# Fitting a minibinder to a bacterial transcriptional repressor

How does a protein grip a surface where greasy side chains, charged side chains and exposed backbone lie close together? Covering the greasy parts pays, but any polar group that loses its water needs a new partner. That is the problem this bacterial transcriptional repressor poses for our 77-residue helical minibinder.

Our target: MKRKTQQRQAIQSVLGKAMGPLTIPEIHREALRYSPGLGIATVYRTVRDMLEQCAILQIGIPGEIPRYEDAHRSHHHFFQCRVCSRVFEVHECPTDLHRLVPEGFELEDHEVFLFGRCKDCRGVPADMHPAKPAETIDM

Our starting binder: MSRDERLAERLARALERLIEADPALARDPRLRRRLYRIQGRLMERLIERFGGEENDDFLDEQHRRFERVMRRAAARQ

Structure prediction before any mutation:
Amino acid sequence: MKRKTQQRQAIQSVLGKAMGPLTIPEIHREALRYSPGLGIATVYRTVRDMLEQCAILQIGIPGEIPRYEDAHRSHHHFFQCRVCSRVFEVHECPTDLHRLVPEGFELEDHEVFLFGRCKDCRGVPADMHPAKPAETIDM
Amino acid sequence: MSRDERLAERLARALERLIEADPALARDPRLRRRLYRIQGRLMERLIERFGGEENDDFLDEQHRRFERVMRRAAARQ
Repeated sequence: MKRKTQQRQAIQSVLGKAMGPLTIPEIHREALRYSPGLGIATVYRTVRDMLEQCAILQIGIPGEIPRYEDAHRSHHHFFQCRVCSRVFEVHECPTDLHRLVPEGFELEDHEVFLFGRCKDCRGVPADMHPAKPAETIDM
Repeated sequence: MSRDERLAERLARALERLIEADPALARDPRLRRRLYRIQGRLMERLIERFGGEENDDFLDEQHRRFERVMRRAAARQ
């Protein structure tokens, strides 16, 4: 009981401090700093339990394995680095999205997915050719 | 070990051998991301089928083997 509480707290802390939604391997890697010896199977199980309890949200980015974030971070704007595949939350919201809405339509919600190179990867040469849509197939 | 566990073990070993034969896979950021994605999908399917705590040692070992291979390959010249 005490050990499982520490493991859950480690995972919660990792998600609370993250710059954006994380995959299970990313959560596990960071959580080892708080809970040495933590197994990845425990991370999978704990994340499943946290989803069922609505403590975290599952984020689906096209062509990517599932990512997770703290439920209190209810943001729908993400930036994915094409080089390192990390996903970052975008905290700023476009202020004029209503201008895209046709006359007589009511905007209820939106999601924004941005793609490019993060700060760490901005100087890294792209493939000799731009990424093609076929390379984003779900695997 | 069940038939499904033996199959999962063989697939994990095949991935490990591929990376060991070509360390550049672990150094190229693009290929590295693809390898982690493949491993992640494998782990998700294994957890779906073998998610009880009695299978934790098997599941953790599959992940540790992958991580060791990735670290070793990334350290090579």

All structures here are computed, and every change in binding reflects a model's judgement of the interface rather than a measurement. Each candidate is built on the incumbent, the best design so far, and compared with it.

## Helix 4 and the target's backbone

We begin with isoleucine in place of the binder's Pro29 and leucine in place of Asp60. Against the incumbent, the prediction is far worse. Pro29 has no steady contact, whereas Asp60 rests on the target's Gly39 and hydrogen-bonds to the backbone of Ile40 and Ala41. Leucine's side chain cannot make those bonds, a plausible cause, although the candidate has no reliable pose to inspect and carries both changes.

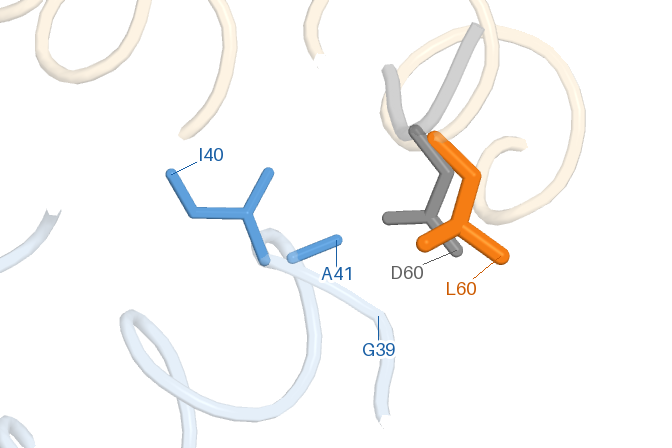
Leucine in place of Asp60, overlaid on the earlier pose near target Gly39, Ile40 and Ala41, with the old side chain gray, the new orange and target residues blue. Throughout, dashed lines are the polar contacts of just the one model drawn; some don't hold up in repeat predictions, and the text doesn't count them.

Next comes histidine in place of Asp60, with valine in place of His63. This candidate's predicted affinity comes out far behind. It gives up both the carboxylate and the ring that lies against the target's Ile40. The model cannot place it confidently, and either loss could matter.

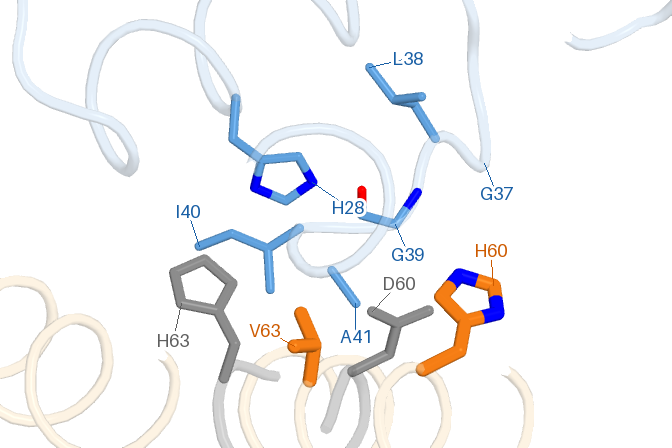
Histidine at 60 and valine at 63, near target Gly39, Ile40 and Ala41.

## Along helix 3

Now take serine in place of Arg33. The computed consequence is preserved binding. The arginine hydrogen-bonds to the backbone of the target's Arg82, while serine only grazes Glu64, so that bond seems dispensable. We keep the incumbent.

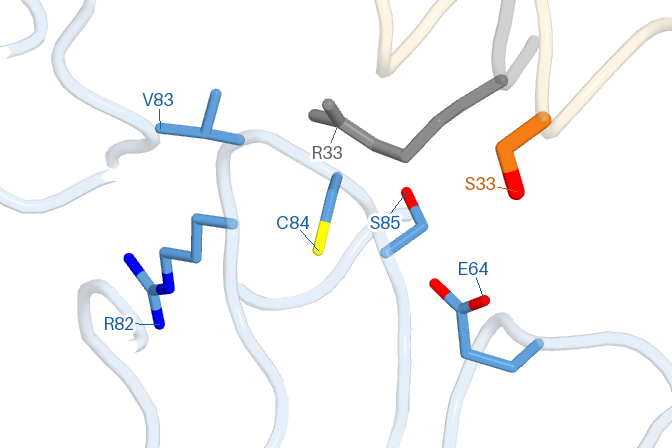
Serine in place of Arg33, with target Glu64 and Arg82.

Putting lysine in place of Arg30 is predicted to leave affinity about the same. The salt bridge to the target's Glu135 disappears, the pose shifts, and lysine finds no steady partner. Apparently the bridge contributes little. Arg30 stays.

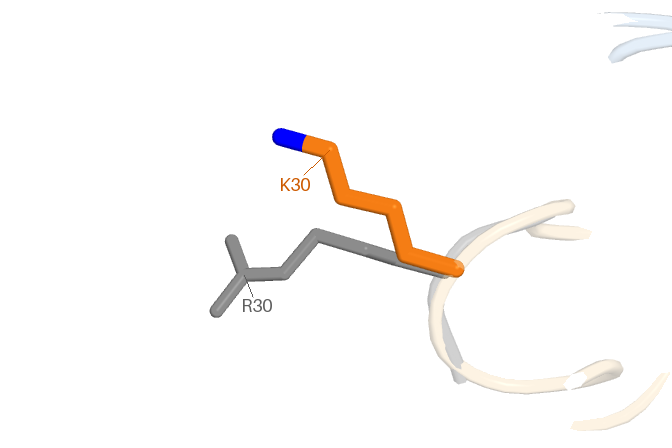
Lysine in place of Arg30, with the old binder overlaid on the new pose and no target residue close enough to draw.

Give the binder glutamate in place of Met43 and valine in place of Glu44, and it is expected to bind worse. Both original side chains lean on the target's Tyr44. Adding charge at one and shortening the other may spoil that packing, but no trustworthy pose emerges to confirm it.

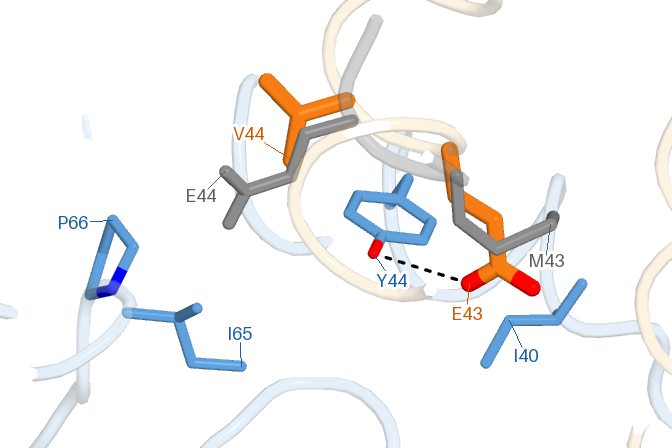
Glutamate at 43 and valine at 44, near target Ile40, Tyr44 and Ile65.

With just alanine in place of Glu44, modelled binding deteriorates. The placement is uncertain, but this time we can attribute the loss to one position. A methyl group probably cannot reach across the target's tyrosine as glutamate does.

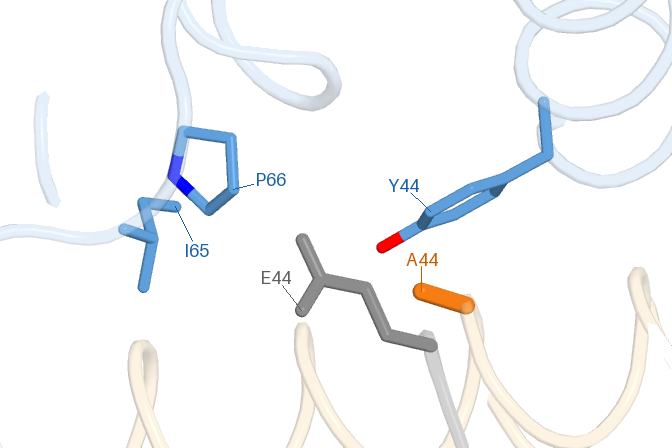
Alanine in place of Glu44, near target Tyr44, Ile65 and Pro66.

## Around the target's Arg45

Here is isoleucine in place of Asp56, at the start of helix 4. The predicted verdict against the incumbent is a tie. A salt bridge to the target's Arg45 gives way to packing on Ala41 and Arg45. As the pose shifts, the binder's Glu53 takes up a bridge to Arg45, Met43 and Ile47 gain packing, and Leu59 leaves Ala41. These exchanges may cancel out. We retain Asp56.

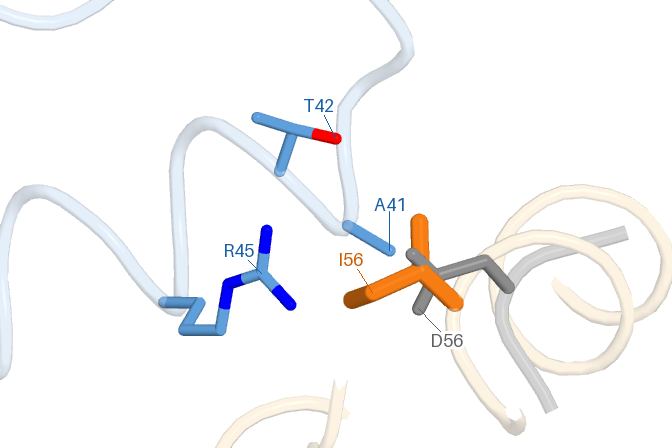
Isoleucine in place of Asp56, with target Ala41, Thr42 and Arg45.

The next candidate has glutamate in place of both Arg33 and Asp56. Its computed affinity falls behind, and its pose is unresolved. Position 33 reverses charge near the target's Glu64, while the acid that pairs with Arg45 grows longer. Either could be responsible.

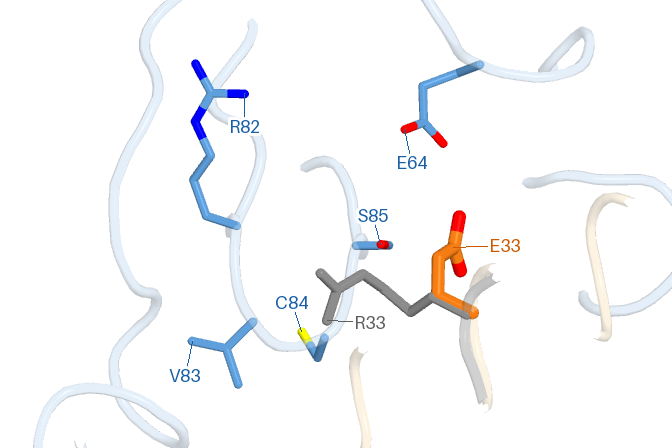
Glutamate in place of Arg33, overlaid on the earlier pose near target Glu64 and Arg82.

Consider serine in place of Gln39, together with glutamate in place of Asp56. The predicted result is weakened binding, without a dependable pose. The binder's Gln39 has no steady target contact, so suspicion falls on the longer acid at 56.

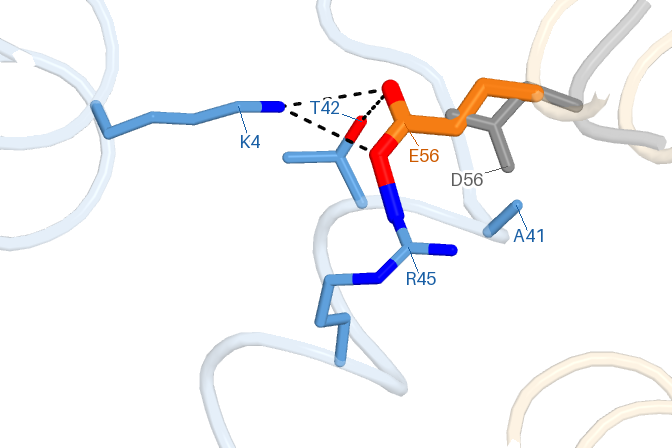
Glutamate in place of Asp56, near target Lys4, Ala41 and Arg45.

Introducing aspartate in place of Glu53 and glutamate in place of Asp56 is expected to reduce affinity. In the incumbent, Glu53 reaches from a loop to the target's Lys4, and Asp56 pairs with Arg45. Both charges survive the swap, yet the model finds no convincing pose. Reach may matter as well as charge, though glutamate at 56 is never tested alone.

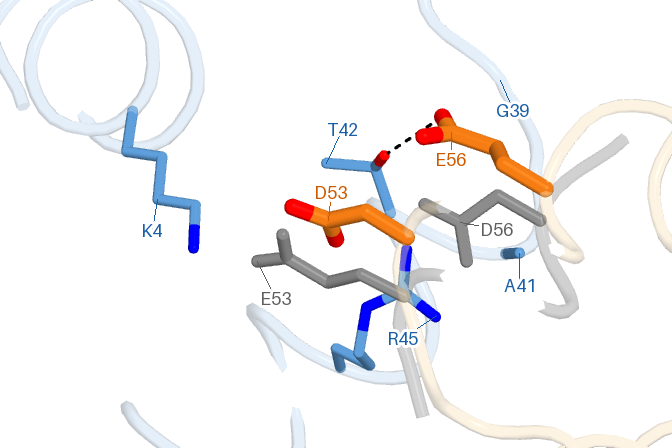
Aspartate at 53 and glutamate at 56, with target Lys4 and Arg45.

## The target's Glu64 loop and Tyr44 face

If the binder gets threonine in place of Arg33, the model expects it to bind better. The bond to the target's Arg82 goes, and threonine packs on Glu64. The pose shifts: the binder's Ile47 and Gly52 engage Arg45, and Asp56 meets Ala41. Since serine only ties, threonine's extra methyl group may be what helps. This becomes the incumbent.

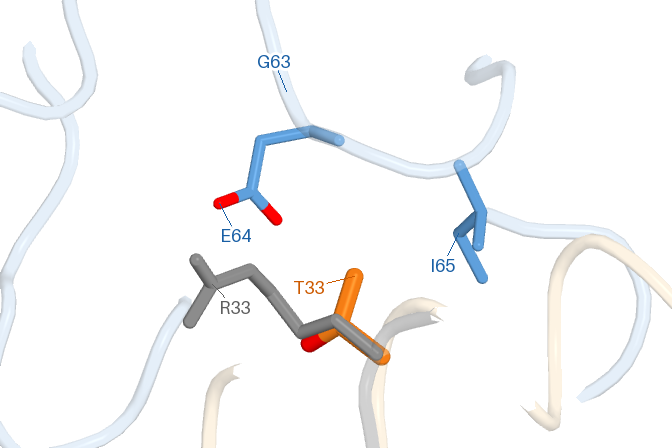
Threonine in place of Arg33, with the old binder overlaid on the new pose near target Gly63, Glu64 and Ile65.

With tryptophan in place of both Glu44 and His63, predicted binding improves. Where glutamate touches just the target's Tyr44, Trp44 also covers Val47 and Arg48 and hydrogen-bonds to Tyr68. Trp63 keeps histidine's contact with Ile40 and adds Pro25. In the shifted pose, the binder's Ile47 moves from Ala41 and Arg45 to Arg48, and Gly51 replaces Gly52 in bonding to Arg45. Broad rings plausibly bury more nonpolar surface, but we cannot divide the credit. Both are carried forward.

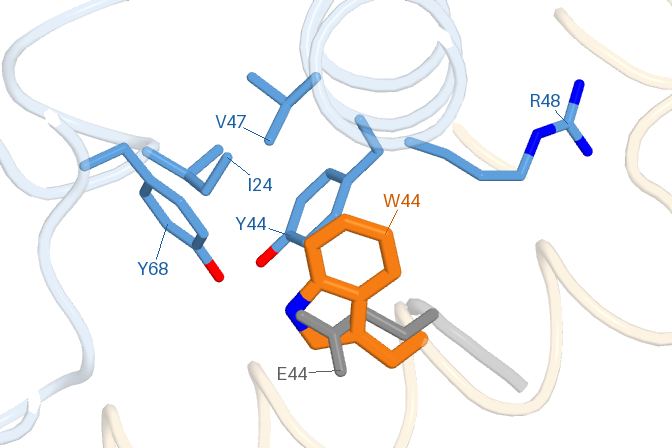
Tryptophan in place of Glu44, with target Ile24, Tyr44, Val47, Arg48 and Tyr68.

Now we have asparagine in place of Asp28 and alanine in place of Ile47. Compared with the incumbent, the prediction is much worse. Asp28 only brushes the target's Met128, a contact asparagine loses. Ile47 packs on Tyr44 and Arg48, which alanine scarcely reaches. The binder's Tyr36 also leaves Ile65, and Gly51 releases Arg45. The missing bulk at 47 is the likelier cause.

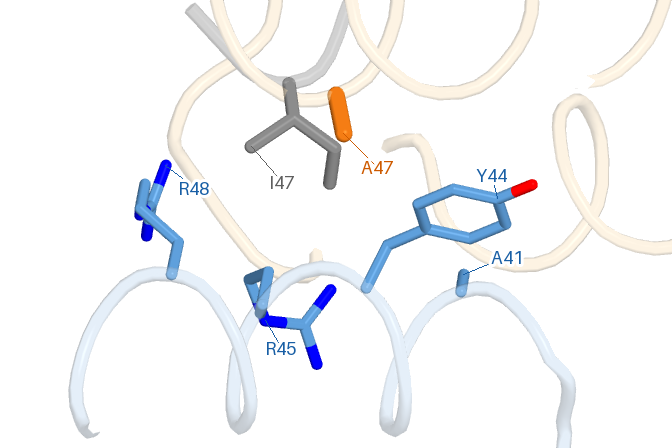
Alanine in place of Ile47, with target Ala41, Tyr44, Arg45 and Arg48.

## The loop into helix 4

Take isoleucine in place of Leu11 and aspartate in place of Glu53. Modelled affinity comes out ahead. Position 11, in helix 1, has no steady target contact before or after. Asp53 gives up the bridge to the target's Lys4 and only skims Lys4 and Arg45, while Asp56 regains Ala41 and Gly51 loses its bond to Arg45. These contacts do not explain the gain. Both substitutions enter the incumbent.

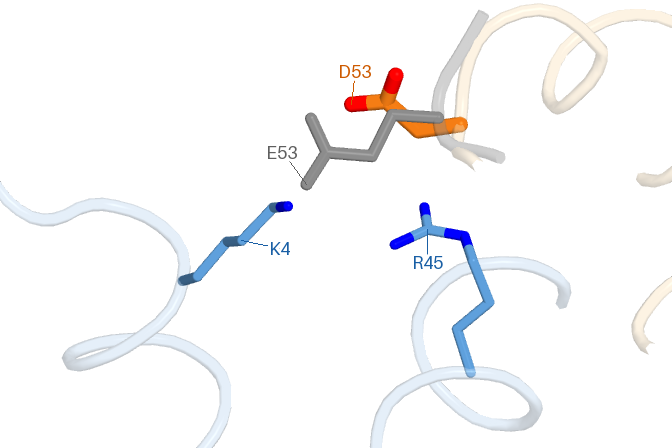
Aspartate in place of Glu53, with target Lys4 and Arg45.

Then comes glutamate in place of Asp56, with serine in place of Asp60. The computed effect is greatly weakened binding. Glu56 still bridges to the target's Arg45, trading packing on Ala41 for a hydrogen bond to Thr42. Ser60 loses the backbone bonds and hardly meets Gly39, Ile40 or Ala41. Both substitutions are suspect, though every candidate lacking Asp60 suffers a large predicted loss.

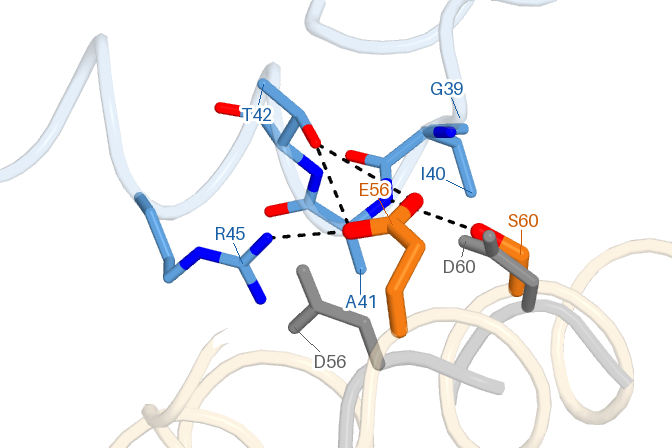
Glutamate at 56 and serine at 60, with target Gly39, Ile40, Ala41, Thr42 and Arg45.

Putting serine in place of Asp56 is predicted to lower affinity. Packing on the target's Ala41 vanishes and the salt bridge to Arg45 becomes a hydrogen bond, although the binder's Asp53 picks up a bridge there. Recall that isoleucine ties on the starting design. Perhaps this position needs either a well-placed charge or enough bulk to pack, and serine offers neither.

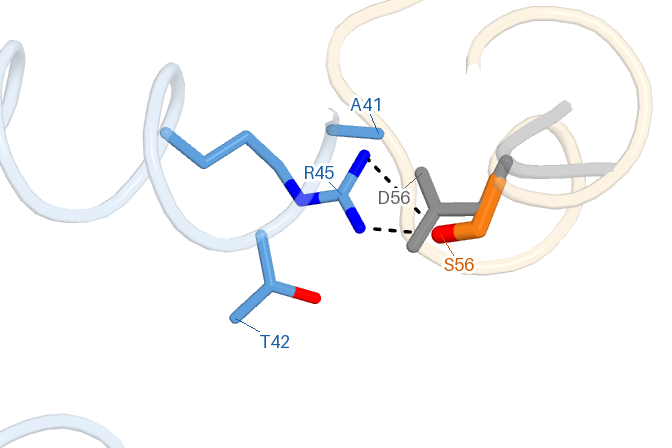
Serine in place of Asp56, with target Ala41, Thr42 and Arg45.

## What this target wants

The best design carries Ile11, Thr33, Trp44, Asp53 and Trp63. It is predicted to bind far better than the start, through a confidently modelled interface.

Its sequence: MSRDERLAERIARALERLIEADPALARDPRLRTRLYRIQGRLMWRLIERFGGDENDDFLDEQWRRFERVMRRAAARQ

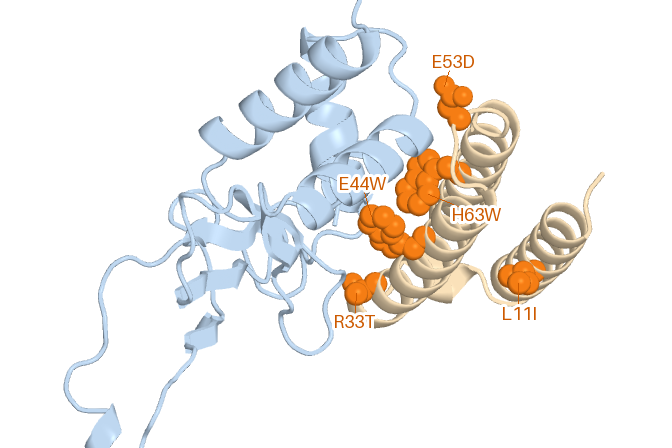
The final complex, with the target pale blue, the binder pale orange and side chains that differ from the start as orange spheres.

The predictions favor broad nonpolar cover of the target's Tyr44 face, supplied by the binder's Met43, Trp44 and Ile47. Trp44 also reaches Ile24, Val47 and Arg48, while its partner substitution, Trp63, covers Pro25 and Ile40. At binder position 33, they favor compact threonine, which ends up beside Tyr36 and Arg37 against the target's Ile65.

On helix 4, they favor short acids: Asp60 for the backbone of the target's Ile40 and Ala41, and Asp56 for Arg45, where isoleucine is also tolerated. The salt bridges from binder positions 30 and 53 look expendable.

Bearing in mind that most substitutions come in pairs, the predictions argue against replacing Asp60, shrinking positions 44 or 47, and putting serine or glutamate at 56.